# Antibody substitutions against CysL

The target is a segment of CysL, a helix-turn-helix transcriptional regulator from Clostridium puniceum. Its site spans helices, strands and loops, and mixes a hydrophobic patch with lysine-rich edges.

Target sequence: MILNYDFYKTFVTLSETNNFSKTAKKLNIVQSTVSTRIQELEKYLQTTLLERTNKTVSLTQAGFNFFPL

Starting antibody Fv: VH: QVQLQESGAEVMKPGASVKISCKATGYTFTDTPIEWVKQRPGHGLEWIGEIDPEDGSTYYNEKFKGKATFTADTSSNTAYMQLSSLTSEDSAVYYCARSNMFNAYWGQGTTLTVSS VL: DIELTQSPATLSVTPGDSVSLSCRASQSVDRHLHWYQQKSHESPRLLIKYASNLMSGIPSRFSGSGSGTDFTLSINSVETEDFGMYFCQQSLENPDTFGGGTKLEIK

Predicted complex (target, then binder):
């Protein structure tokens, strides 16, 4: 799979909002597309980037390390 | 650059109300909640609660329900906290803050002094 | 509410010493524990996010470790600009809570 700008942009936008619904709205896509793009990015990287919390979604260690790229 | 600019110091009398502002620049204001934190002189930080500017929803720490009221104005990218029925216990530095997944950003603080 | 207990309350050291600051949570906060530095007359400054992730621009002599209920902020070879207050914060559950702080002061 070729990693493209849309997948990176989706991850960066999600990291700003901590919110799948807000991310979908900002990108003018449906929320399921946000989820799919993150899952495909995780598959490409062979690791999980996100975890659910009681409050919201947050980064795994791998997700935190991935962003500075 | 993300910046949170708070309103200036306030000196108020007991029983009055005050409104502290927090103007956000350098990011999309509706992306994350604005949080409010109280610091009494010397040390100690207490989370007051938060407001989501996108839909105006709020969460208040139980300790501050009835004391603090949050609003947000998306046309000016400014969040507000009103403190009512002021007492000397309300004398503190008040911070606004916001976080994303990577970072946290804090205002410079607003000093409130409540005295006769 | 999740209570965070920091120890010691005050830590007196000479520049060049290495120190460890403790933060203990009343229940597990997993990795949702953050460390702040606050110098006199300044806003808190985020040092460490999610227990161990060093923020950009923070010197590498700072490090964080732990998960669950026990967390440590370590400073290798304390420098004069490091003196001040250090707070932990949990963000797993509302309301967010802060520890009472550790004052790092010159001996």
């Amino acid at each position: 799979m070729i990693l493209n700008y849309d997948f990176y942009k989706t991850f960066v936008t999600l990291s700003e909002t901590n919110n799948f619904s807000k991310t979908a709205k900002k990108l003018n896509i449906v929320q399921s597309t946000v989820s799919t793009r993150i899952q495909e990015l995780e598959k490409y990287l062979q690791t999980t980037l996100l975890e659910r919390t009681n409050k919201t979604v947050s980064l795994t260690q791998a997700g935190f390390n991935f962003f500075p790229l | 650059q993300v910046q949170l600019q708070e309103s200036g110091a306030e000196v108020m009398k007991p029983g009055a109300s005050v409104k502290i502002s927090c103007k956000a620049t350098g990011y999309t204001f509706t992306d994350t909640p604005i949080e409010w934190v109280k610091q009494r002189p010397g040390h100690g930080l207490e989370w007051i609660g938060e407001i989501d500017p996108e839909d105006g929803s709020t969460y208040y720490n139980e300790k501050f329900k009835g004391k603090a009221t949050f609003t947000a104005d998306t046309s000016s990218n400014t969040a507000y906290m009103q403190l009512s029925s002021l007492t000397s216990e309300d004398s503190a530095v008040y911070y606004c803050a916001r976080s994303n997944m990577f970072n946290a950003y804090w205002g410079q603080g607003t000093t409130l002094t409540v005295s006769s | 509410d999740i209570e965070l207990t920091q120890s010691p309350a005050t830590l007196s050291v000479t520049p060049g010493d290495s120190v460890s600051l403790s933060c203990r949570a009343s229940q597990s906060v997993d990795r949702h524990l953050h460390w702040y530095q606050q110098k006199s007359h300044e806003s808190p400054r985020l040092l460490i996010k999610y227990a161990s992730n060093l923020m950009s621009g923070i010197p590498s002599r700072f490090s964080g470790s732990g998960s669950g209920t026990d967390f440590t902020l370590s400073i290798n070879s304390v420098e004069t600009e490091d003196f001040g207050m250090y707070f932990c914060q949990q963000s797993l559950e509302n309301p967010d809570t802060f520890g009472g702080g550790t004052k790092l002061e010159i001996k």

Residues are numbered sequentially along each chain. All structures and outcomes here are model predictions, untested by experiment. Each trial is compared with the parent sequence, the best design so far.

## Trial 1: light-chain His32 to Leu and Leu92 to Glu

Together, these substitutions leave predicted affinity about the same. In CDR-L1, Leu32 still touches target Thr53 but loses histidine's hydrogen bond to Glu51. In CDR-L3, Glu92 trades packing on target Thr53 for hydrogen bonds to Asn54. Gains and losses may cancel, and the parent sequence stays.

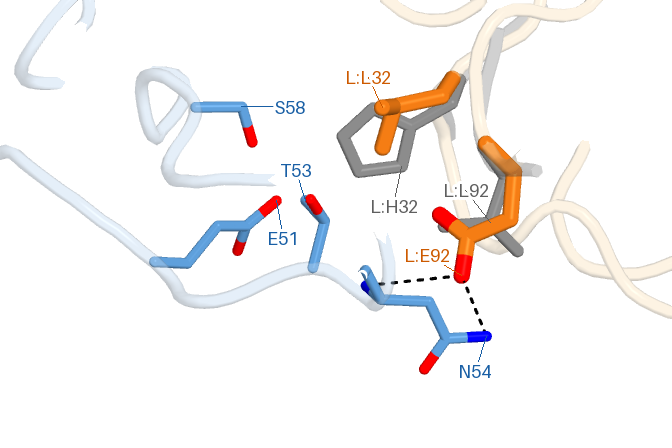
Light-chain His32 to Leu and Leu92 to Glu near target Glu51, Thr53 and Asn54, with old side chains gray, new ones orange and target residues blue. These views use one predicted model apiece and draw its polar contacts as dashes; the discussion ignores those that don't recur across predictions.

## Trial 2: heavy-chain Asp31 to His

This CDR-H1 substitution is expected to reduce affinity and is dropped. Aspartate forms a salt bridge with target Lys26 and a backbone hydrogen bond to Lys22. Histidine loses both, and replacing a like-charge clash with a hydrogen bond to target Glu16 apparently cannot compensate.

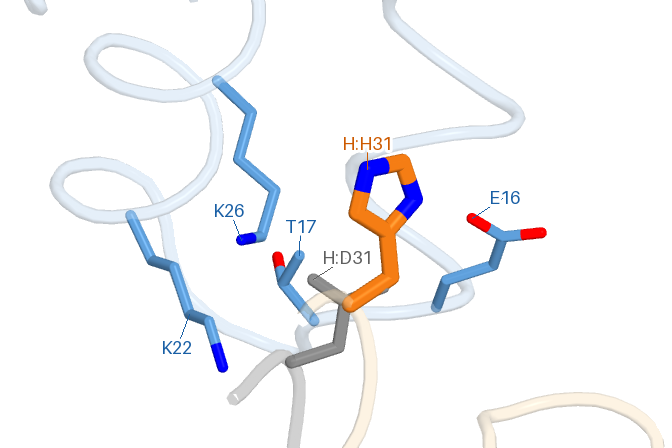
Heavy-chain Asp31 to His, with target Glu16, Lys22 and Lys26.

## Trial 3: light-chain Tyr50 to Val

The modelled interaction holds steady, so tyrosine stays. This CDR-L2 position exchanges packing on target Ser58 for packing on Phe64, suggesting that the aromatic ring is dispensable.

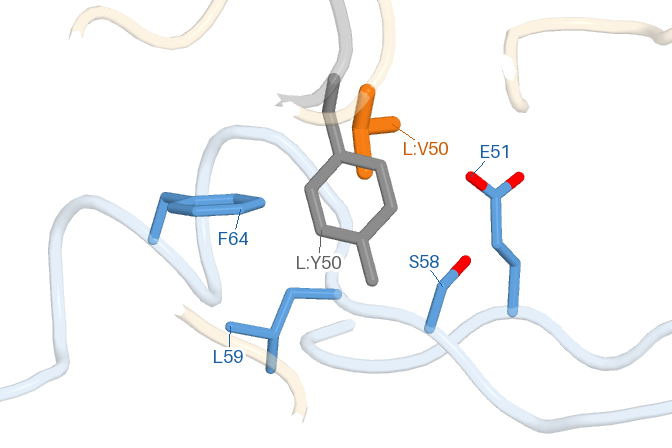
Light-chain Tyr50 to Val, with target Ser58 and Phe64.

## Trial 4: heavy-chain Glu54 to Asp, light-chain Asn94 to Glu

Predicted affinity hardly moves, and neither substitution is kept. In CDR-H2, the shorter Asp54 retains the salt bridge to target Lys25 but loses the one to Lys22. In CDR-L3, Glu94 gives up asparagine's hydrogen bond to target Lys55. An acid near a lysine does not guarantee a salt bridge.

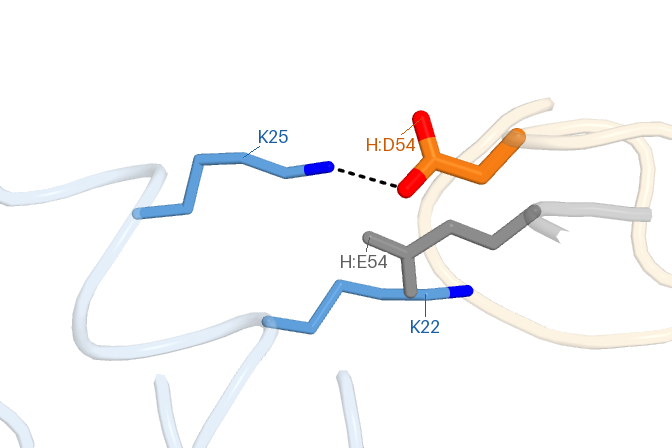
Heavy-chain Glu54 to Asp, with target Lys22 and Lys25.

## Trial 5: heavy-chain Thr28 to Ile, light-chain Ser91 to Thr

No real change in affinity is expected, and the parent sequence stands. Heavy-chain position 28 only grazes target Lys26 with either side chain, while light-chain position 91 loses a faint contact with Lys55. Both appear peripheral.

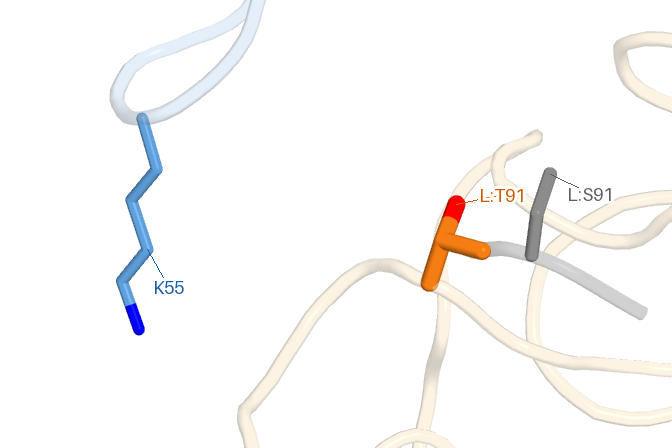
Light-chain Ser91 to Thr, with target Lys55.

## Trial 6: heavy-chain Thr30 to Ile

The modelled interaction is essentially unchanged, and threonine remains. This CDR-H1 residue hydrogen-bonds to target Lys22 through its backbone, which isoleucine can do equally well.

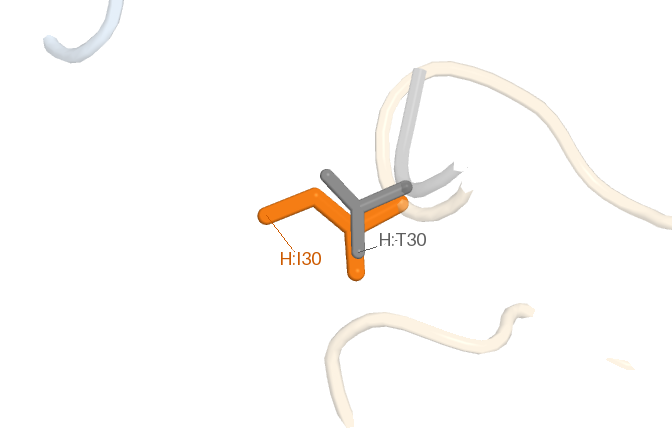
Heavy-chain Thr30 to Ile.

## Trial 7: light-chain His32 to Glu and Leu92 to Asp

This pair is expected to enhance affinity, and it enters the parent sequence. Glu32 keeps the packing on target Thr53 but loses the hydrogen bond to Glu51, which instead forms a salt bridge with light-chain Arg31. Asp92 hydrogen-bonds to both the backbone and side chain of target Asn54, polar partners that leucine cannot satisfy. Trial 1 makes the same contacts without a gain, so they do not fully explain this result.

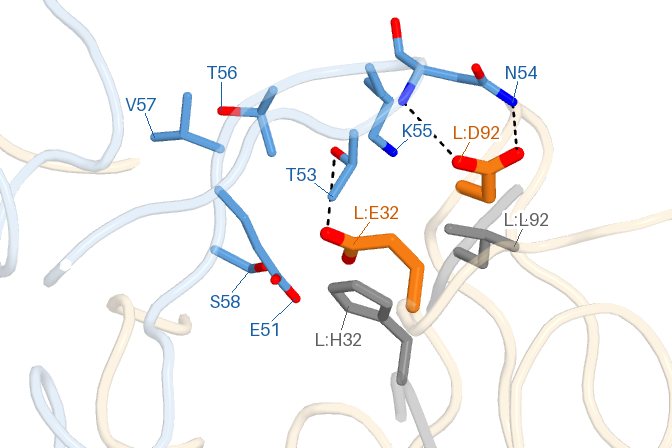
Light-chain His32 to Glu and Leu92 to Asp, with target Glu51, Thr53 and Asn54.

## Trial 8: heavy-chain Ser99 to Gly, light-chain Asp92 to Glu

The modelled interaction gets much weaker, and the pair is discarded. The antibody can no longer be placed reliably, so its contacts are unknown. Heavy-chain Ser99 has no lasting target contact, but glycine might loosen CDR-H3. Light-chain Glu92 is tolerated in trial 1, although in a different background, so the cause remains uncertain.

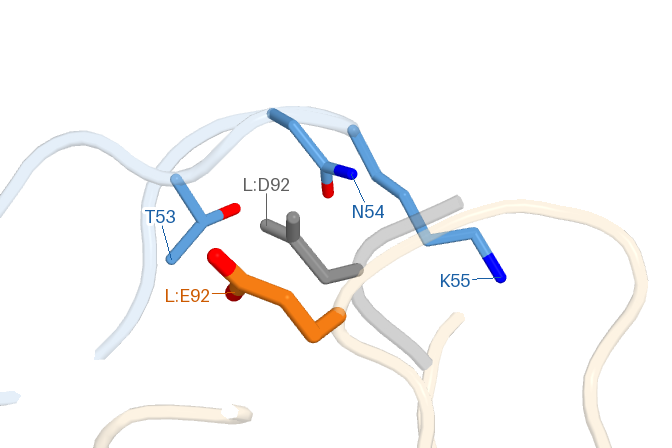
Light-chain Asp92 to Glu, with target Thr53, Asn54 and Lys55.

## Trial 9: light-chain Ser91 to Arg

Expected affinity stays level, and serine is retained. Both residues merely brush target Lys55, which probably explains why even a large, positive side chain matters little.

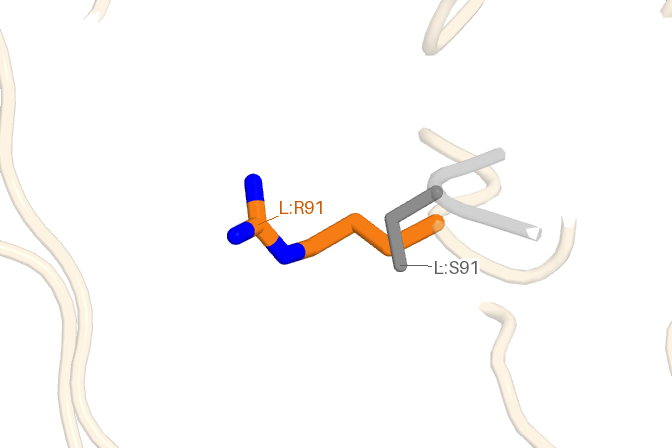
Light-chain Ser91 to Arg.

## Trial 10: heavy-chain Met101 to Val

Valine is expected to reduce affinity sharply and is rejected. From CDR-H3, methionine packs against target Leu14, Ser15, Asn18, Leu50, Val57 and Leu59. Valine preserves the backbone hydrogen bond to Ser15 but no longer reaches Leu14, Leu50 or Val57. A short, branched side chain seems to leave this hydrophobic pocket underfilled.

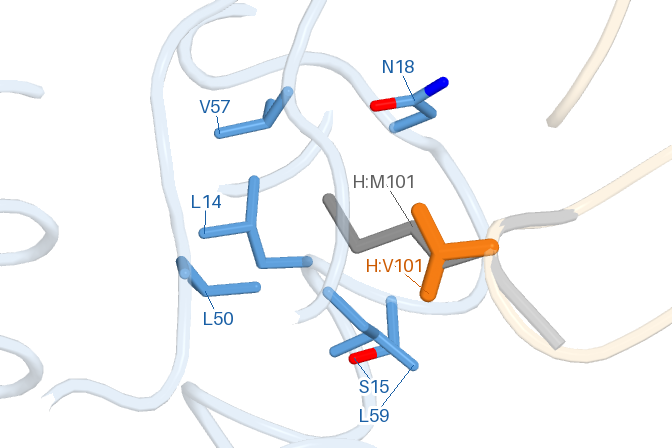
Heavy-chain Met101 to Val, with target Leu14, Leu50, Val57 and Leu59.

## Trial 11: heavy-chain Asp52 to Thr, light-chain Ser91 to Thr

Here the modelled interaction gets weaker, so the parent sequence is unchanged. Neutral Thr52 in CDR-H2 loses aspartate's salt bridge with target Lys22, while light-chain position 91 still only skims Lys55. Since Thr91 is tolerated in trial 5, the missing salt bridge is the likelier cause.

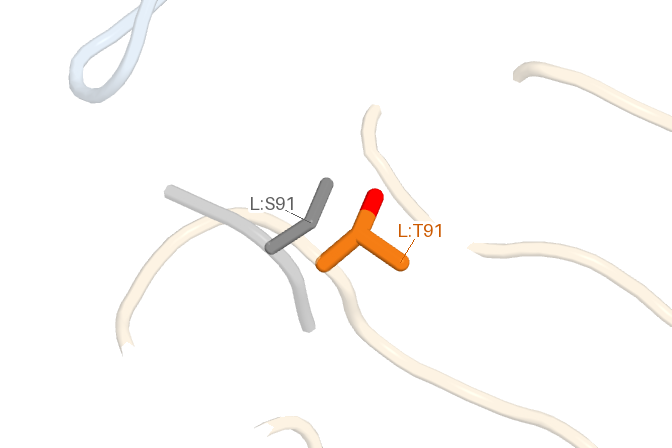
Light-chain Ser91 to Thr.

## Trial 12: heavy-chain Asp31 to Asn

Removing this charge is expected to reduce affinity, and aspartate stays. Asparagine avoids repelling target Glu16, but offers Lys26 a hydrogen bond in place of a salt bridge and loses the backbone bond to Lys22. As with histidine, engaging the lysines seems to matter more than relieving the repulsion.

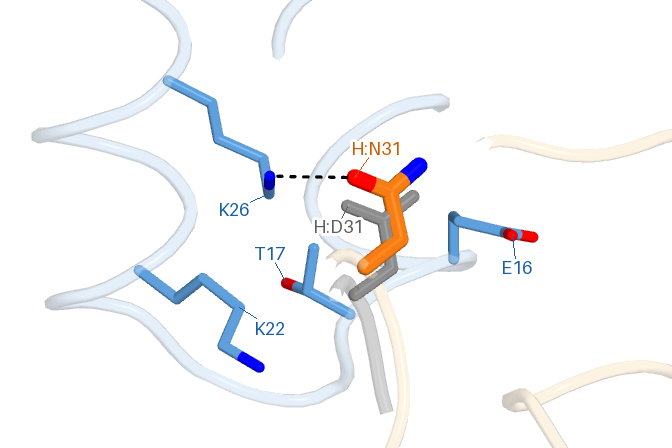
Heavy-chain Asp31 to Asn, with target Glu16, Lys22 and Lys26.

## Trial 13: heavy-chain Phe102 to Leu

Predicted affinity is comparable, and leucine is not adopted. It keeps this CDR-H3 position's packing on target Ser15 and Phe67 but loses Phe11, Leu59 and Phe64. The patch evidently tolerates a smaller, nonaromatic hydrophobic residue.

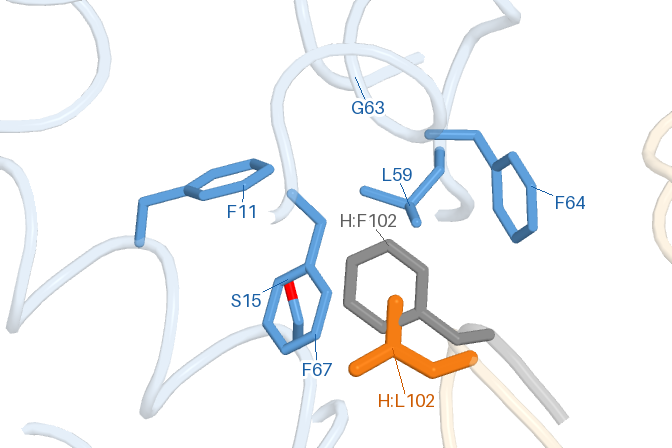
Heavy-chain Phe102 to Leu, with target Ser15, Leu59, Phe64 and Phe67.

## Trial 14: heavy-chain Thr32 to His, light-chain Asp92 to Leu

A much weaker modelled interaction follows, and both are dropped. Light-chain Leu92 forfeits the hydrogen bonds to target Asn54. In CDR-H1, the bulkier His32 packs on target Thr17, which threonine only grazes, and neighbouring contacts with Lys22 disappear. Either substitution could contribute.

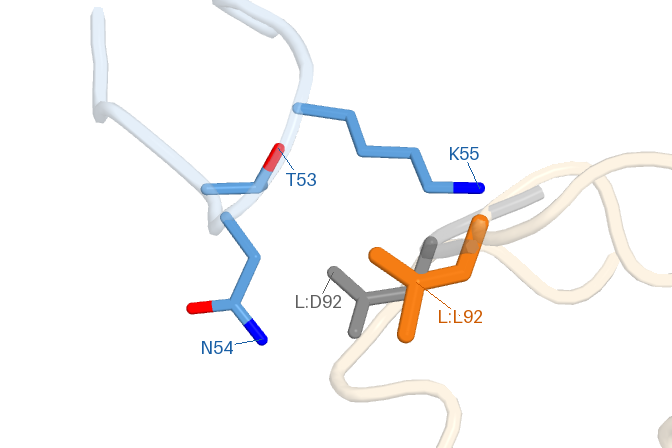
Light-chain Asp92 to Leu, with target Thr53, Asn54 and Lys55.

## Trial 15: light-chain Asp92 to Gly

Glycine is expected to reduce affinity, so aspartate remains. The packing and hydrogen bonds to target Asn54 vanish. Because position 92 changes alone, this trial supports a contribution from the aspartate side chain, although glycine may also loosen the loop.

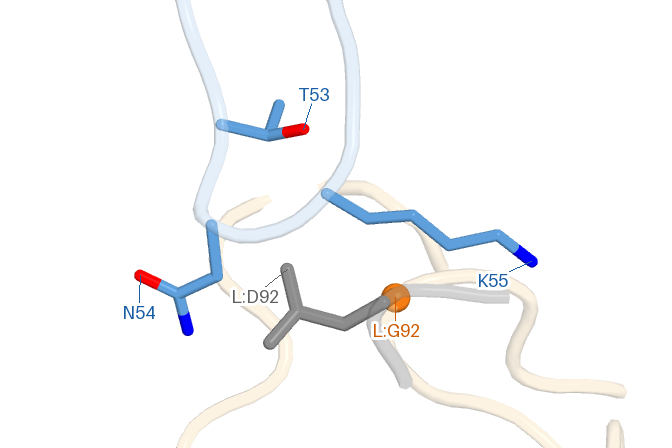
Light-chain Asp92 to Gly, with target Thr53, Asn54 and Lys55.

## Trial 16: light-chain Tyr50 to Asp

The modelled interaction gets stronger, and Asp50 joins the parent sequence. Tyrosine packs on target Ser58 and Leu59, whereas aspartate scarcely reaches them, and light-chain Glu32 now lies near the like-charged target Glu51. These contacts do not explain the gain. Valine brings none in trial 3, so smaller size alone is an unlikely reason.

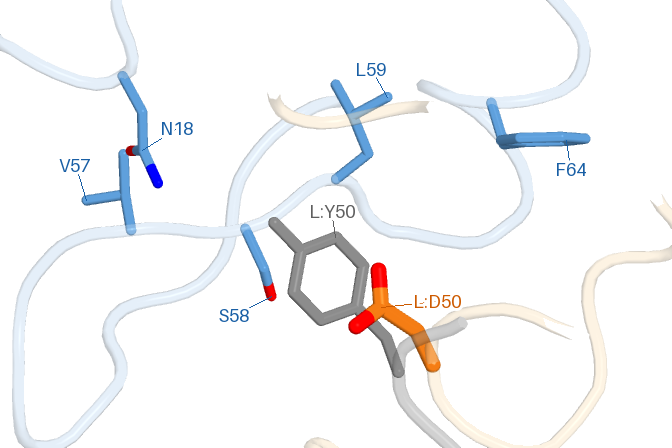
Light-chain Tyr50 to Asp, with target Ser58 and Leu59.

## Trial 17: light-chain Arg31 to Met and Asn53 to Leu

The pair makes little difference to predicted affinity and is set aside. In CDR-L1, Met31 loses arginine's salt bridge to target Glu51 and hydrogen bond to the Leu59 backbone. In CDR-L2, Leu53 keeps the packing on target Phe64 and adds Gln61. That packing, along with relief of the repulsion between light-chain Glu32 and target Glu51, may offset the losses.

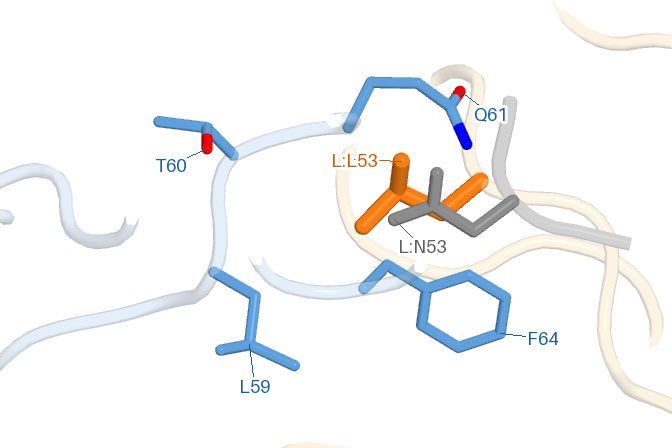
Light-chain Asn53 to Leu, with target Gln61 and Phe64.

## Trial 18: heavy-chain Phe102 to Ile, light-chain Met55 to Ile

These substitutions are expected to enhance affinity, and both are kept. Heavy-chain Ile102 preserves packing on target Ser15, Leu59, Phe64 and Phe67, while light-chain Ile55 in CDR-L2 still meets Phe64. Nearby, heavy-chain Arg98 loses its salt bridge to target Glu16, and heavy-chain Asn100 shifts its hydrogen bond to that residue's backbone. The isoleucines may fit the patch more snugly, but neither can be credited alone.

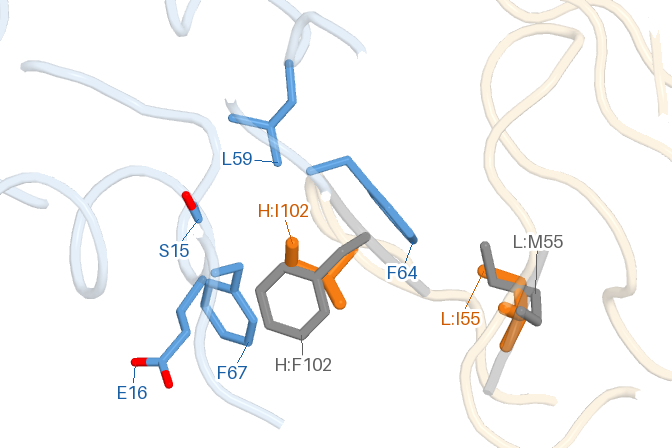
Heavy-chain Phe102 to Ile and light-chain Met55 to Ile, with target Leu59, Phe64 and Phe67.

## The resulting design

The best design carries heavy-chain Ile102 and light-chain Glu32, Asp50, Ile55 and Asp92. Its modelled interaction is much stronger than the starting antibody's, and its interface is predicted with confidence.

Final sequence: VH: QVQLQESGAEVMKPGASVKISCKATGYTFTDTPIEWVKQRPGHGLEWIGEIDPEDGSTYYNEKFKGKATFTADTSSNTAYMQLSSLTSEDSAVYYCARSNMINAYWGQGTTLTVSS VL: DIELTQSPATLSVTPGDSVSLSCRASQSVDRELHWYQQKSHESPRLLIKDASNLISGIPSRFSGSGSGTDFTLSINSVETEDFGMYFCQQSDENPDTFGGGTKLEIK

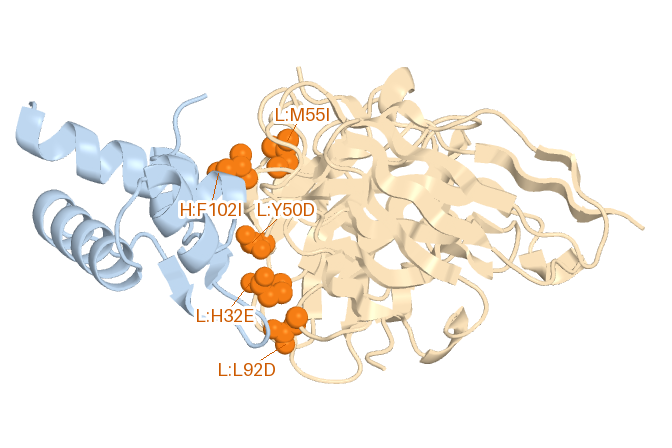
The final complex, with the target pale blue, the antibody pale orange and substituted side chains as orange spheres.

## What the predictions favor

At the centre, the predictions favor a long hydrophobic side chain, heavy-chain Met101, reaching target Leu14, Leu50 and Val57. Beside it, target Phe64 and Phe67 need no aromatic partner, and isoleucines at heavy-chain 102 and light-chain 55 suit this patch together.

At the edges, they favor acids: heavy-chain Asp31 facing target Lys26, heavy-chain Asp52 facing Lys22, and light-chain Asp92, alongside Glu32, hydrogen-bonding to target Asn54. Light-chain Asp50 is also favored, for unclear reasons. Heavy-chain positions 28 and 30 and light-chain 91 appear permissive.

The predictions argue against shortening heavy-chain Met101, neutralizing the aspartates that face the lysines, or stripping the side chain from light-chain 92. Heavy-chain Gly99 and His32 also warrant caution, though each is tested only in a pair.